# Substitutions in a minibinder against a halobacterial pyridoxamine 5'-phosphate oxidase

Target sequence: MTVDPEVERLLTSEPVMAHLATCSDGRPHVAPVWYDYADGVVEILTTGRKLANIRENPLVALSVQKDEGGQAEWMVSLLGTAEVVEDEEATRAAESRINPKYGAPPDAWTGNTLVRVEVGSASSRTY

Starting binder sequence: SERLIKQLKKLAEQLYELMLPYVFFKVAKALALAEKGEPNEDTYIVADVMEEVVKIALEMKARGELDDDTMYNIAEEKLREARERARRRRQQ

The two are predicted to dock like this:
């Protein structure tokens, strides 16, 4: 349920781009996402191929890597199970938490679907 | 500098209107540093590279080919190249 305190610290320390891995029919897909983390759950706003893959196969991986001046400082890798949240109000609420984290207005860009990833395992590396 | 802040704000606006959130974030980070009075060499590299990235995005949009993942990858590659050039200059 909860992750290592160091992993939690890194995931919540600053806005860092994440990369989400999804797979359907043995075909993997990796793409950037914004996220929010709390209490063993990663929230993501997504659409397109990522969302379609998740609907068919909820097993996902996420990589969050902080780079500074082109050099890696830390990385978190996690595996989890995704749940598609079909709730407009919850999606708008998640947008208002996530978008400002990354410097965008709370109501920026529409058409995303909220996905909640329950973390199964996670690890970190500091360089 | 006020000029760098103005440049980055314009770039952020353009990327927002182009619906390119992940490229937008790269500019938003640089802008935050500039607004705090803490720009570094990388802040100026981001500003310069993103001028070119926006031009490319507008060309792709005009052809109906604009794609968020593609533009993110283009931005990443151009930043990597510019950062490597800056690193080489420091070593000389």
């Amino acid at each position: 349920m909860t992750v290592d305190p160091e992993v939690e610290r890194l995931l919540t320390s600053e806005p860092v781009m994440a990369h989400l891995a999804t797979c359907s029919d043995g075909r993997p897909h990796v793409a950037p996402v914004w996220y929010d983390y709390a209490d063993g759950v990663v929230e993501i706003l997504t659409t397109g191929r990522k969302l379609a893959n998740i609907r068919e196969n909820p097993l996902v991986a996420l990589s969050v890597q902080k780079d500074e001046g082109g050099q890696a400082e830390w990385m978190v890798s996690l595996l989890g199970t995704a749940e598609v949240v079909e709730d407009e109000e919850a999606t708008r609420a998640a947008e208002s938490r996530i978008n400002p984290k990354y410097g965008a207005p709370p109501d920026a860009w529409t058409g995303n679907t909220l996905v909640r990833v329950e973390v199964g395992s996670a690890s970190s590396r500091t360089y | 500098s006020e000029r760098l802040i103005k440049q980055l704000k314009k770039l952020a606006e353009q990327l927002y209107e182009l619906m390119l959130p992940y490229v937008f974030f790269k500019v938003a980070k640089a802008l935050a540093l500039a607004e705090k009075g803490e720009p570094n060499e990388d802040t100026y590299i981001v500003a310069d590279v993103m001028e070119e990235v926006v031009k490319i995005a507008l060309e792709m949009k005009a052809r109906g080919e604009l794609d968020d993942d593609t533009m993110y990858n283009i931005a990443e590659e151009k930043l990597r190249e510019a950062r490597e050039r800056a690193r080489r200059r420091r070593q000389q």

The target is pyridoxamine 5'-phosphate oxidase from Halobacteria, possibly a single domain of it, and the binder is a helical protein of 92 residues. Every structure and binding outcome here is computed rather than measured.

The site on the target is largely nonpolar. Strands supply His19, Pro32, Val33 and Trp34, a helix supplies Tyr102, and loops add Pro15, Met17 and the stretch from Gly103 to Trp109.

In the starting binder, Tyr16 on helix 1 and Met19 in the following loop lie against the target's Trp109. Helix 2 presents Pro21, Tyr22, Phe24 and Phe25, while helix 4 contributes Tyr72. Each mutant is made from, and compared with, the best design so far, called the reference.

## M19W/Y22K

The first mutant, M19W/Y22K, brings a large predicted loss of binding. In the reference, binder Met19 rests on target Trp109, and binder Tyr22 lies across target Met17, Pro32, Val33 and Trp34.

The mutant cannot be placed reliably on the target, so its contacts are unknown. Lysine is plausibly a poor replacement for a ring on that nonpolar patch, but the bulky tryptophan in the loop could also be responsible.

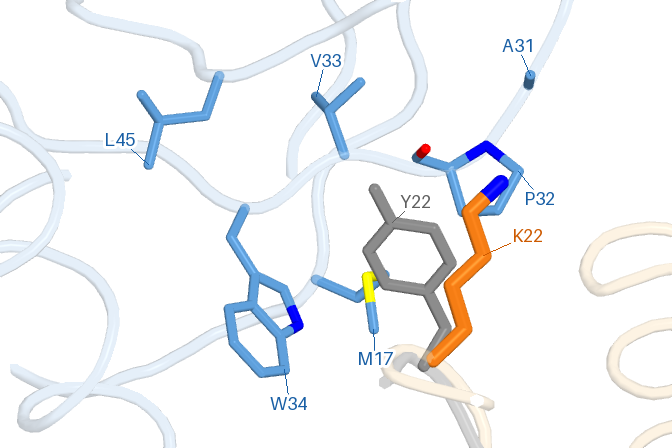
Y22K laid onto the reference pose near target Met17, Pro32, Val33 and Trp34, with the old side chain gray, the new one orange and target residues blue. In every panel, a dashed line is a polar contact in that particular model; some don't hold up in repeat predictions, and the text doesn't count them.

## F25M/Y72K

Computed binding goes down sharply with F25M/Y72K. Both substitutions remove an aromatic ring from the binder: Phe25 sits among target Pro15, Met17, Trp34 and Tyr102, and Tyr72 meets target Met17, His19 and Pro32.

Again there is no dependable model of the complex. Losing ring contacts around target Met17 is a reasonable explanation, though the effects of the substitutions cannot be separated. The starting design remains the reference.

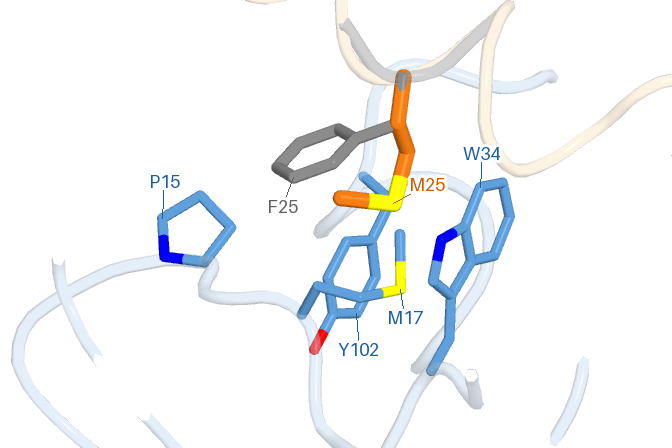
F25M laid onto the reference pose, with target Pro15, Met17, Trp34 and Tyr102.

## K29Q/L33K

K29Q/L33K, further along helix 2, is predicted to stabilize the complex. Neither original side chain has a consistent contact with the target. Afterwards, binder Gln29 just grazes target Pro15, and binder Lys33 has no regular partner in this model.

These contacts do not explain the gain. The pair moves a positive charge about one turn along the helix, which might suit this acidic target. Both substitutions are carried forward.

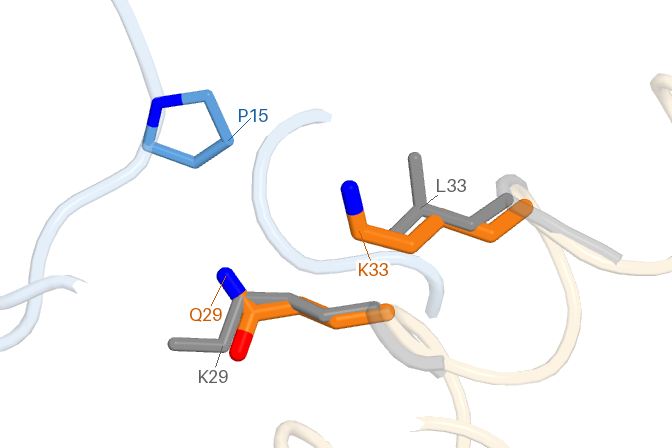
K29Q and L33K, shown with target Pro15.

## M19K

With M19K alone, computed binding goes up. Methionine in this binder loop leans on target Trp109, and lysine does the same.

Lysine's long hydrocarbon stem can cover an indole ring while its charged tip stays in water. The charge may also be attracted to the ring or to the acidic target as a whole, although the contacts do not establish this. The reference now carries M19K/K29Q/L33K.

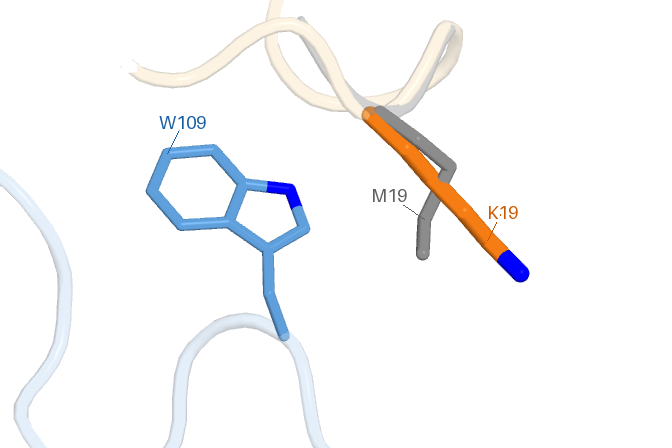
M19K beside target Trp109.

## V23A/L58R

The V23A/L58R mutant is expected to be a much weaker binder and is set aside. Neither position, on helices 2 and 3 respectively, consistently touches the target before or after.

The changes appear elsewhere. Binder Tyr22 loses target Val33 and Trp34, and binder Arg83 loses a contact with target Gly69. Meanwhile, binder Phe24 reaches target Trp34, and binder Asp69 forms a hydrogen bond to target His29. This pattern suggests that altered packing within the binder shifts how it sits on the site.

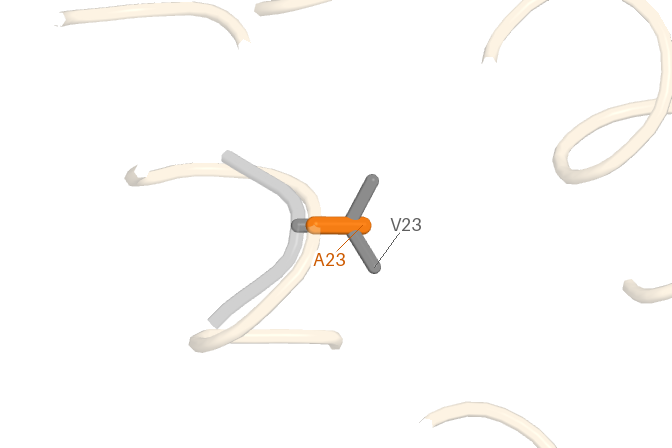
V23A, with no target residue near enough to be drawn.

## Y16I/F25M

Y16I/F25M is predicted to destabilize the complex severely. Binder Ile16 keeps the tyrosine's contacts with target Pro105, Ala108 and Trp109, including the backbone hydrogen bond to Trp109. Binder Met25 still meets target Met17, Trp34 and Tyr102, but no longer reaches Pro15.

Elsewhere, binder Phe24 gains target Trp34, while the Arg83 contact disappears, as does a salt bridge that the current reference makes between binder Lys33 and target Glu68. Similar lists of neighbors can hide a poorer fit: either new side chain may cover less surface than the ring it replaces.

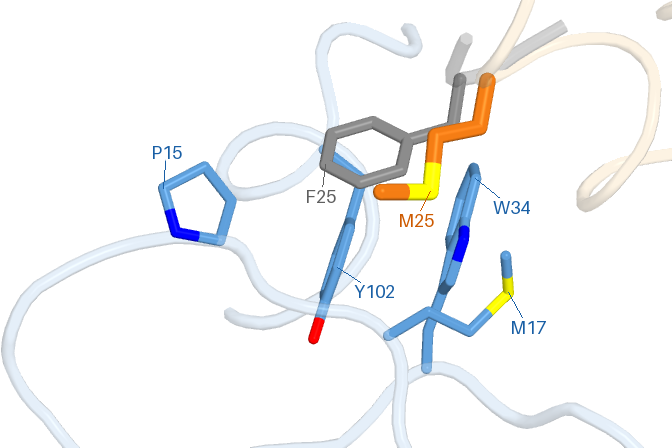
F25M among target Pro15, Met17, Trp34 and Tyr102.

## V23A

On its own, V23A gives a predicted loss. Binder position 23 still has no lasting contact with the target, yet much of the rearrangement seen with V23A/L58R returns. Binder Tyr22 leaves target Val33 and Trp34, and binder Phe24 and Asp69 gain the same new partners. Binder Tyr16 also slips off target Pro105.

Valine therefore seems to support the position of its neighbors at the interface. The loss is smaller than for the pair, suggesting that L58R adds a cost in that combination.

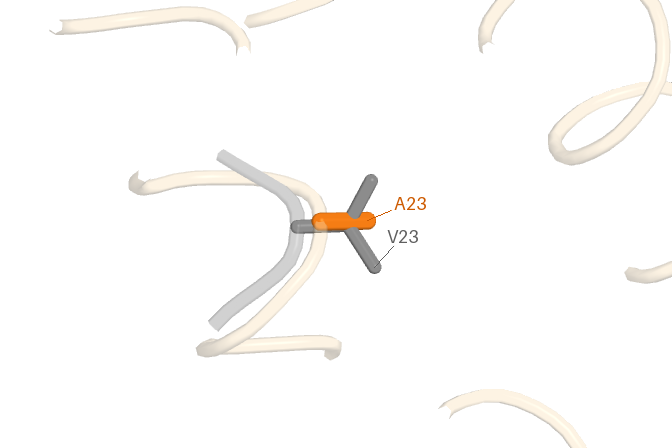
The V23A substitution in the binder, with no target residue within drawing range.

## F24Q/F25M

A large predicted loss follows F24Q/F25M. In the reference, binder Phe24 covers target Gly103, Ala104 and Trp109, while Phe25 occupies the neighboring patch around target Trp34 and Tyr102.

The prediction settles on no trustworthy binding arrangement. Replacing adjacent rings with flexible side chains, one of them polar, probably strips helix 2 of much of its fit. Every mutant containing F25M so far fares very badly, but each also carries another substitution.

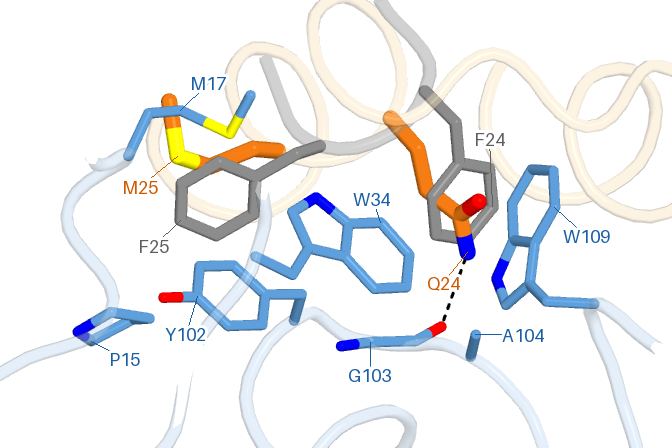
F24Q and F25M with target Pro15, Met17, Trp34, Tyr102, Gly103, Ala104 and Trp109.

## F25E

F25E by itself sends computed binding steeply down. Binder Glu25 touches target Trp34 and Tyr102 and even makes a hydrogen bond to Trp34, but it gives up the phenylalanine's contacts with target Pro15 and Met17. The binder's Lys33 salt bridge and Arg83 contact go too.

Taking a carboxylate out of water is costly, and a hydrogen bond is unlikely to repay both that cost and the lost nonpolar packing.

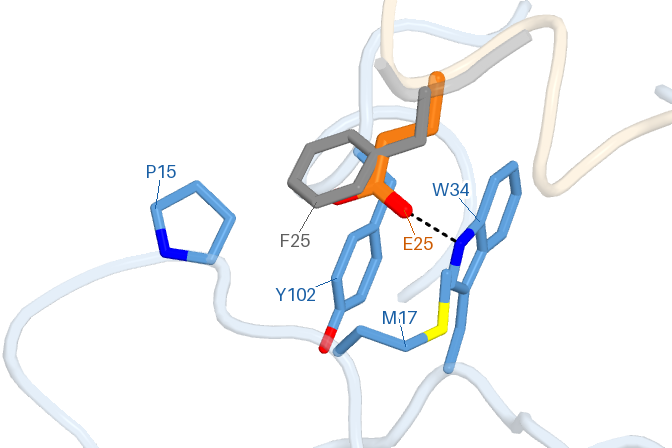
F25E beside target Pro15, Met17, Trp34 and Tyr102.

## K19V

The K19V mutant is expected to be a weaker binder, so lysine stays. Valine still touches target Trp109, and the only contact lost is between binder Arg83 and target Gly69.

Lysine outranks both methionine and valine here, so hydrophobicity alone does not seem to be what this position rewards. Its charge and reach may help, and a short, branched valine may also suit the loop's backbone less well.

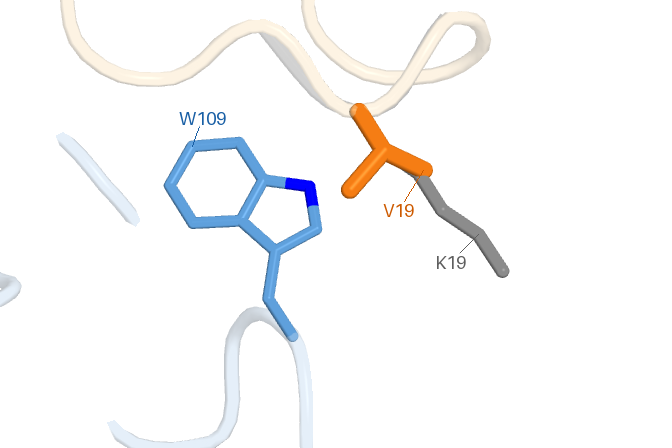
K19V next to target Trp109.

## F25I

F25I is predicted to destabilize the complex greatly. Where the reference holds binder Phe25 against target Pro15, Met17, Trp34 and Tyr102, the mutant yields no reliable placement from which to read contacts.

Isoleucine is thoroughly hydrophobic, so this single substitution points to shape. A side chain that branches near the backbone probably cannot span the patch as a flat ring does.

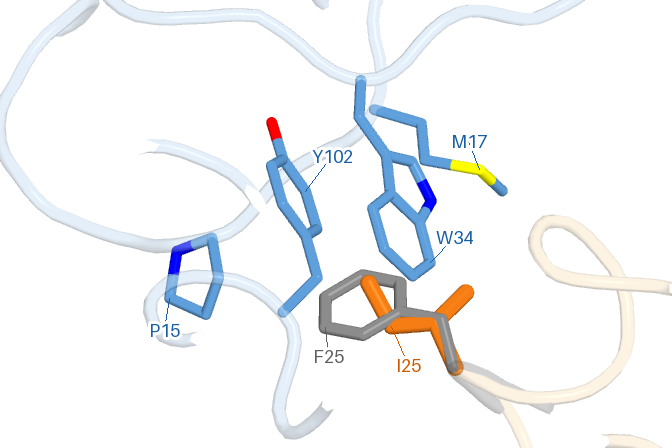
F25I with target Pro15, Met17, Trp34 and Tyr102.

## Y22Q/D42T

Computed binding goes down for Y22Q/D42T. Binder Gln22 stays against target Met17 and Pro32, but trades the tyrosine's packing with Val33 and Trp34 for a hydrogen bond to Trp34. On helix 3, binder Asp42 brushes target Gly69, whereas Thr42 has no consistent partner.

The binder's Lys33 and Arg83 contacts are also lost. Reduced coverage of the target strand is a likely cause, though D42T may contribute.

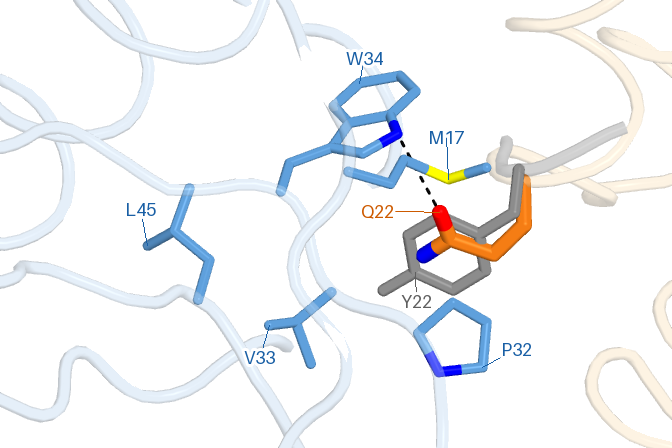
Y22Q near target Met17, Pro32, Val33, Trp34 and Leu45.

## Y16V/F25W

Pairing Y16V with F25W produces a predicted loss. Binder Val16 touches only target Trp109, losing Pro105, Ala108 and the backbone hydrogen bond. Binder Trp25 retains all the phenylalanine's partners. Elsewhere on the binder, Phe24 picks up target Trp34, and the Lys33 and Arg83 contacts drop away.

The loss is milder than in the mutants with methionine, glutamate or isoleucine at position 25, which fits a preference for an aromatic ring. The contacts cast more suspicion on Val16, but neither substitution is tested alone.

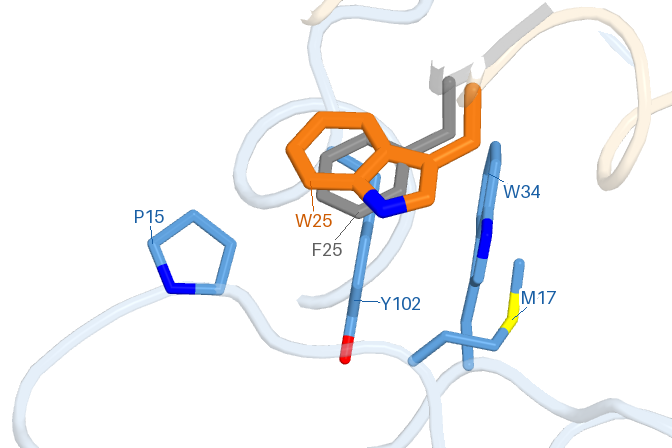
F25W among target Pro15, Met17, Trp34 and Tyr102.

## Y22Q/R83M

Y22Q/R83M is expected to bind more weakly than the reference. Binder Gln22 again keeps target Met17 and Pro32 without packing against Val33 or Trp34, and this time it hydrogen bonds to the backbone of Pro32. On binder helix 4, Met83 lacks the arginine's contact with target Gly69. The binder's Lys33 salt bridge is absent too.

Y22Q accompanies a loss with different companion substitutions, suggesting that neither hydrogen bond makes up for the ring.

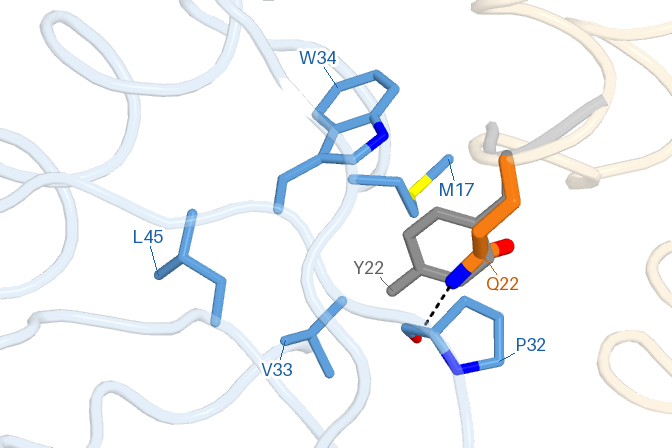
Y22Q shown with target Met17, Pro32, Val33, Trp34 and Leu45.

## Y16K

The single substitution Y16K is predicted to destabilize the complex. Binder Lys16 keeps both the packing and the backbone hydrogen bond with target Trp109, but loses Pro105 and Ala108. Binder Arg83 also leaves target Gly69.

A narrow lysine apparently covers this target loop less well than tyrosine, even though lysine is favored at binder position 19, beside the same tryptophan. The reference is still M19K/K29Q/L33K.

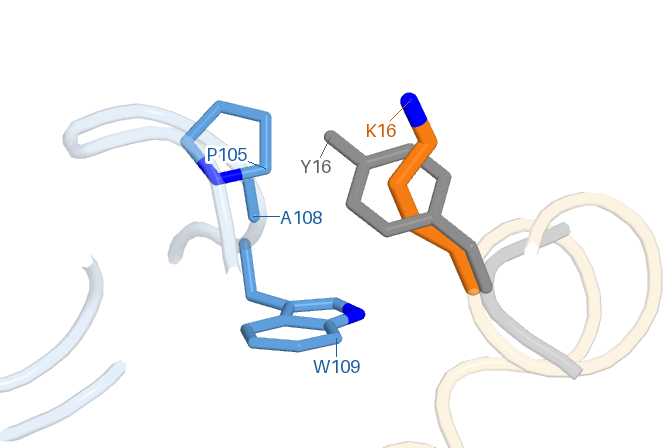
Y16K beside target Pro105, Ala108 and Trp109.

## F24W/D69V

F24W/D69V delivers a predicted gain. Binder Trp24 keeps target Gly103, Ala104 and Trp109 and extends to Trp34. On helix 4, binder Asp69 only skims target His29, Ala31 and Pro32, whereas Val69 settles against Pro32.

Both substitutions add nonpolar contact, and either could account for the improvement. It comes despite the loss of the binder's Lys33 salt bridge and Arg83 contact, so those appear dispensable. Both substitutions join the reference.

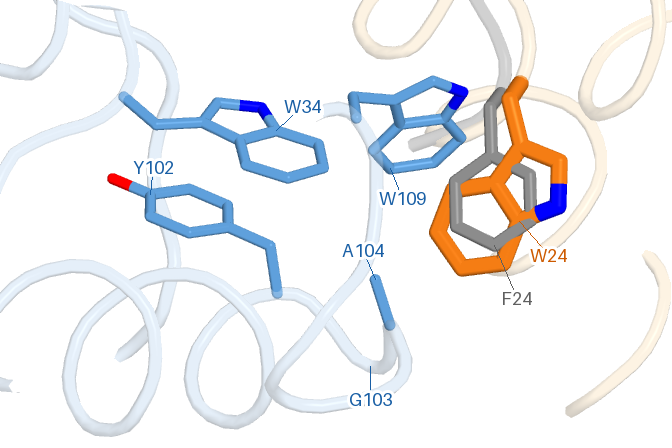
F24W with target Trp34, Tyr102, Gly103, Ala104 and Trp109.

## P21N

With P21N, computed binding goes down, and the substitution is not kept. Binder Pro21, near the start of helix 2, touches target Trp34 and Trp109. Asparagine touches both as well, so the contacts leave the result unexplained.

Proline's rigid, nonpolar ring may fit the tryptophans better than an amide, or it may help set the geometry of the helix's first turn.

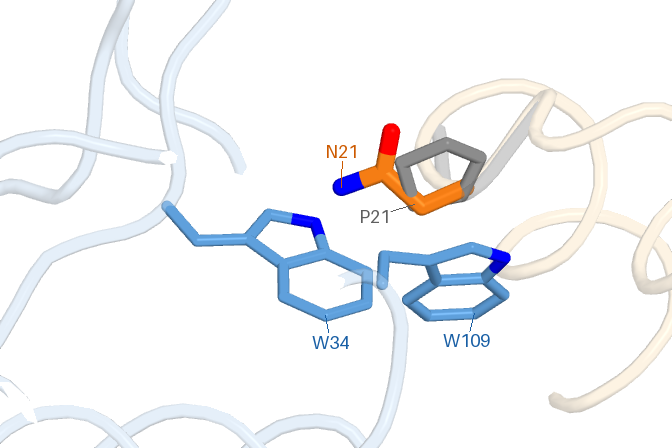
P21N beside target Trp34 and Trp109.

## The final design: M19K/F24W/K29Q/L33K/D69V

The best design of the series carries M19K/F24W/K29Q/L33K/D69V. It is expected to be a much stronger binder than the start, and its interface is predicted with confidence.

Final binder sequence: SERLIKQLKKLAEQLYELKLPYVWFKVAQALAKAEKGEPNEDTYIVADVMEEVVKIALEMKARGELDDVTMYNIAEEKLREARERARRRRQQ

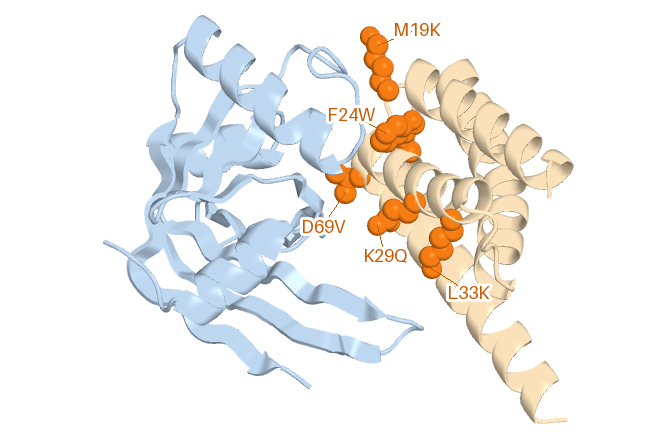
The whole final complex, with the target pale blue, the binder pale orange and the side chains that differ from the start as orange spheres.

## What this target wants from a binder

The predictions favor a broad aromatic face over the target's Met17, Trp34 and Trp109. Binder helix 2 provides most of it, with Tyr22 along the target strand, Trp24 reaching both target tryptophans, and Phe25 among target Pro15, Met17, Trp34 and Tyr102. Position 25 gives the clearest evidence for a ring, since either glutamate or isoleucine alone causes a large predicted loss.

Around that face, the favored binder has tyrosine at 16, with its backbone hydrogen bond to target Trp109, lysine at 19 and proline at 21. Helix 4 adds Val69 and Tyr72 against target Pro32. The gains from F24W/D69V and K29Q/L33K are established only as pairs.

The predictions argue against exchanging interface rings for smaller or polar side chains, even when a new hydrogen bond appears. They also argue against trimming binder Val23, which has no regular contact with the target but seems to keep the contacting residues in place.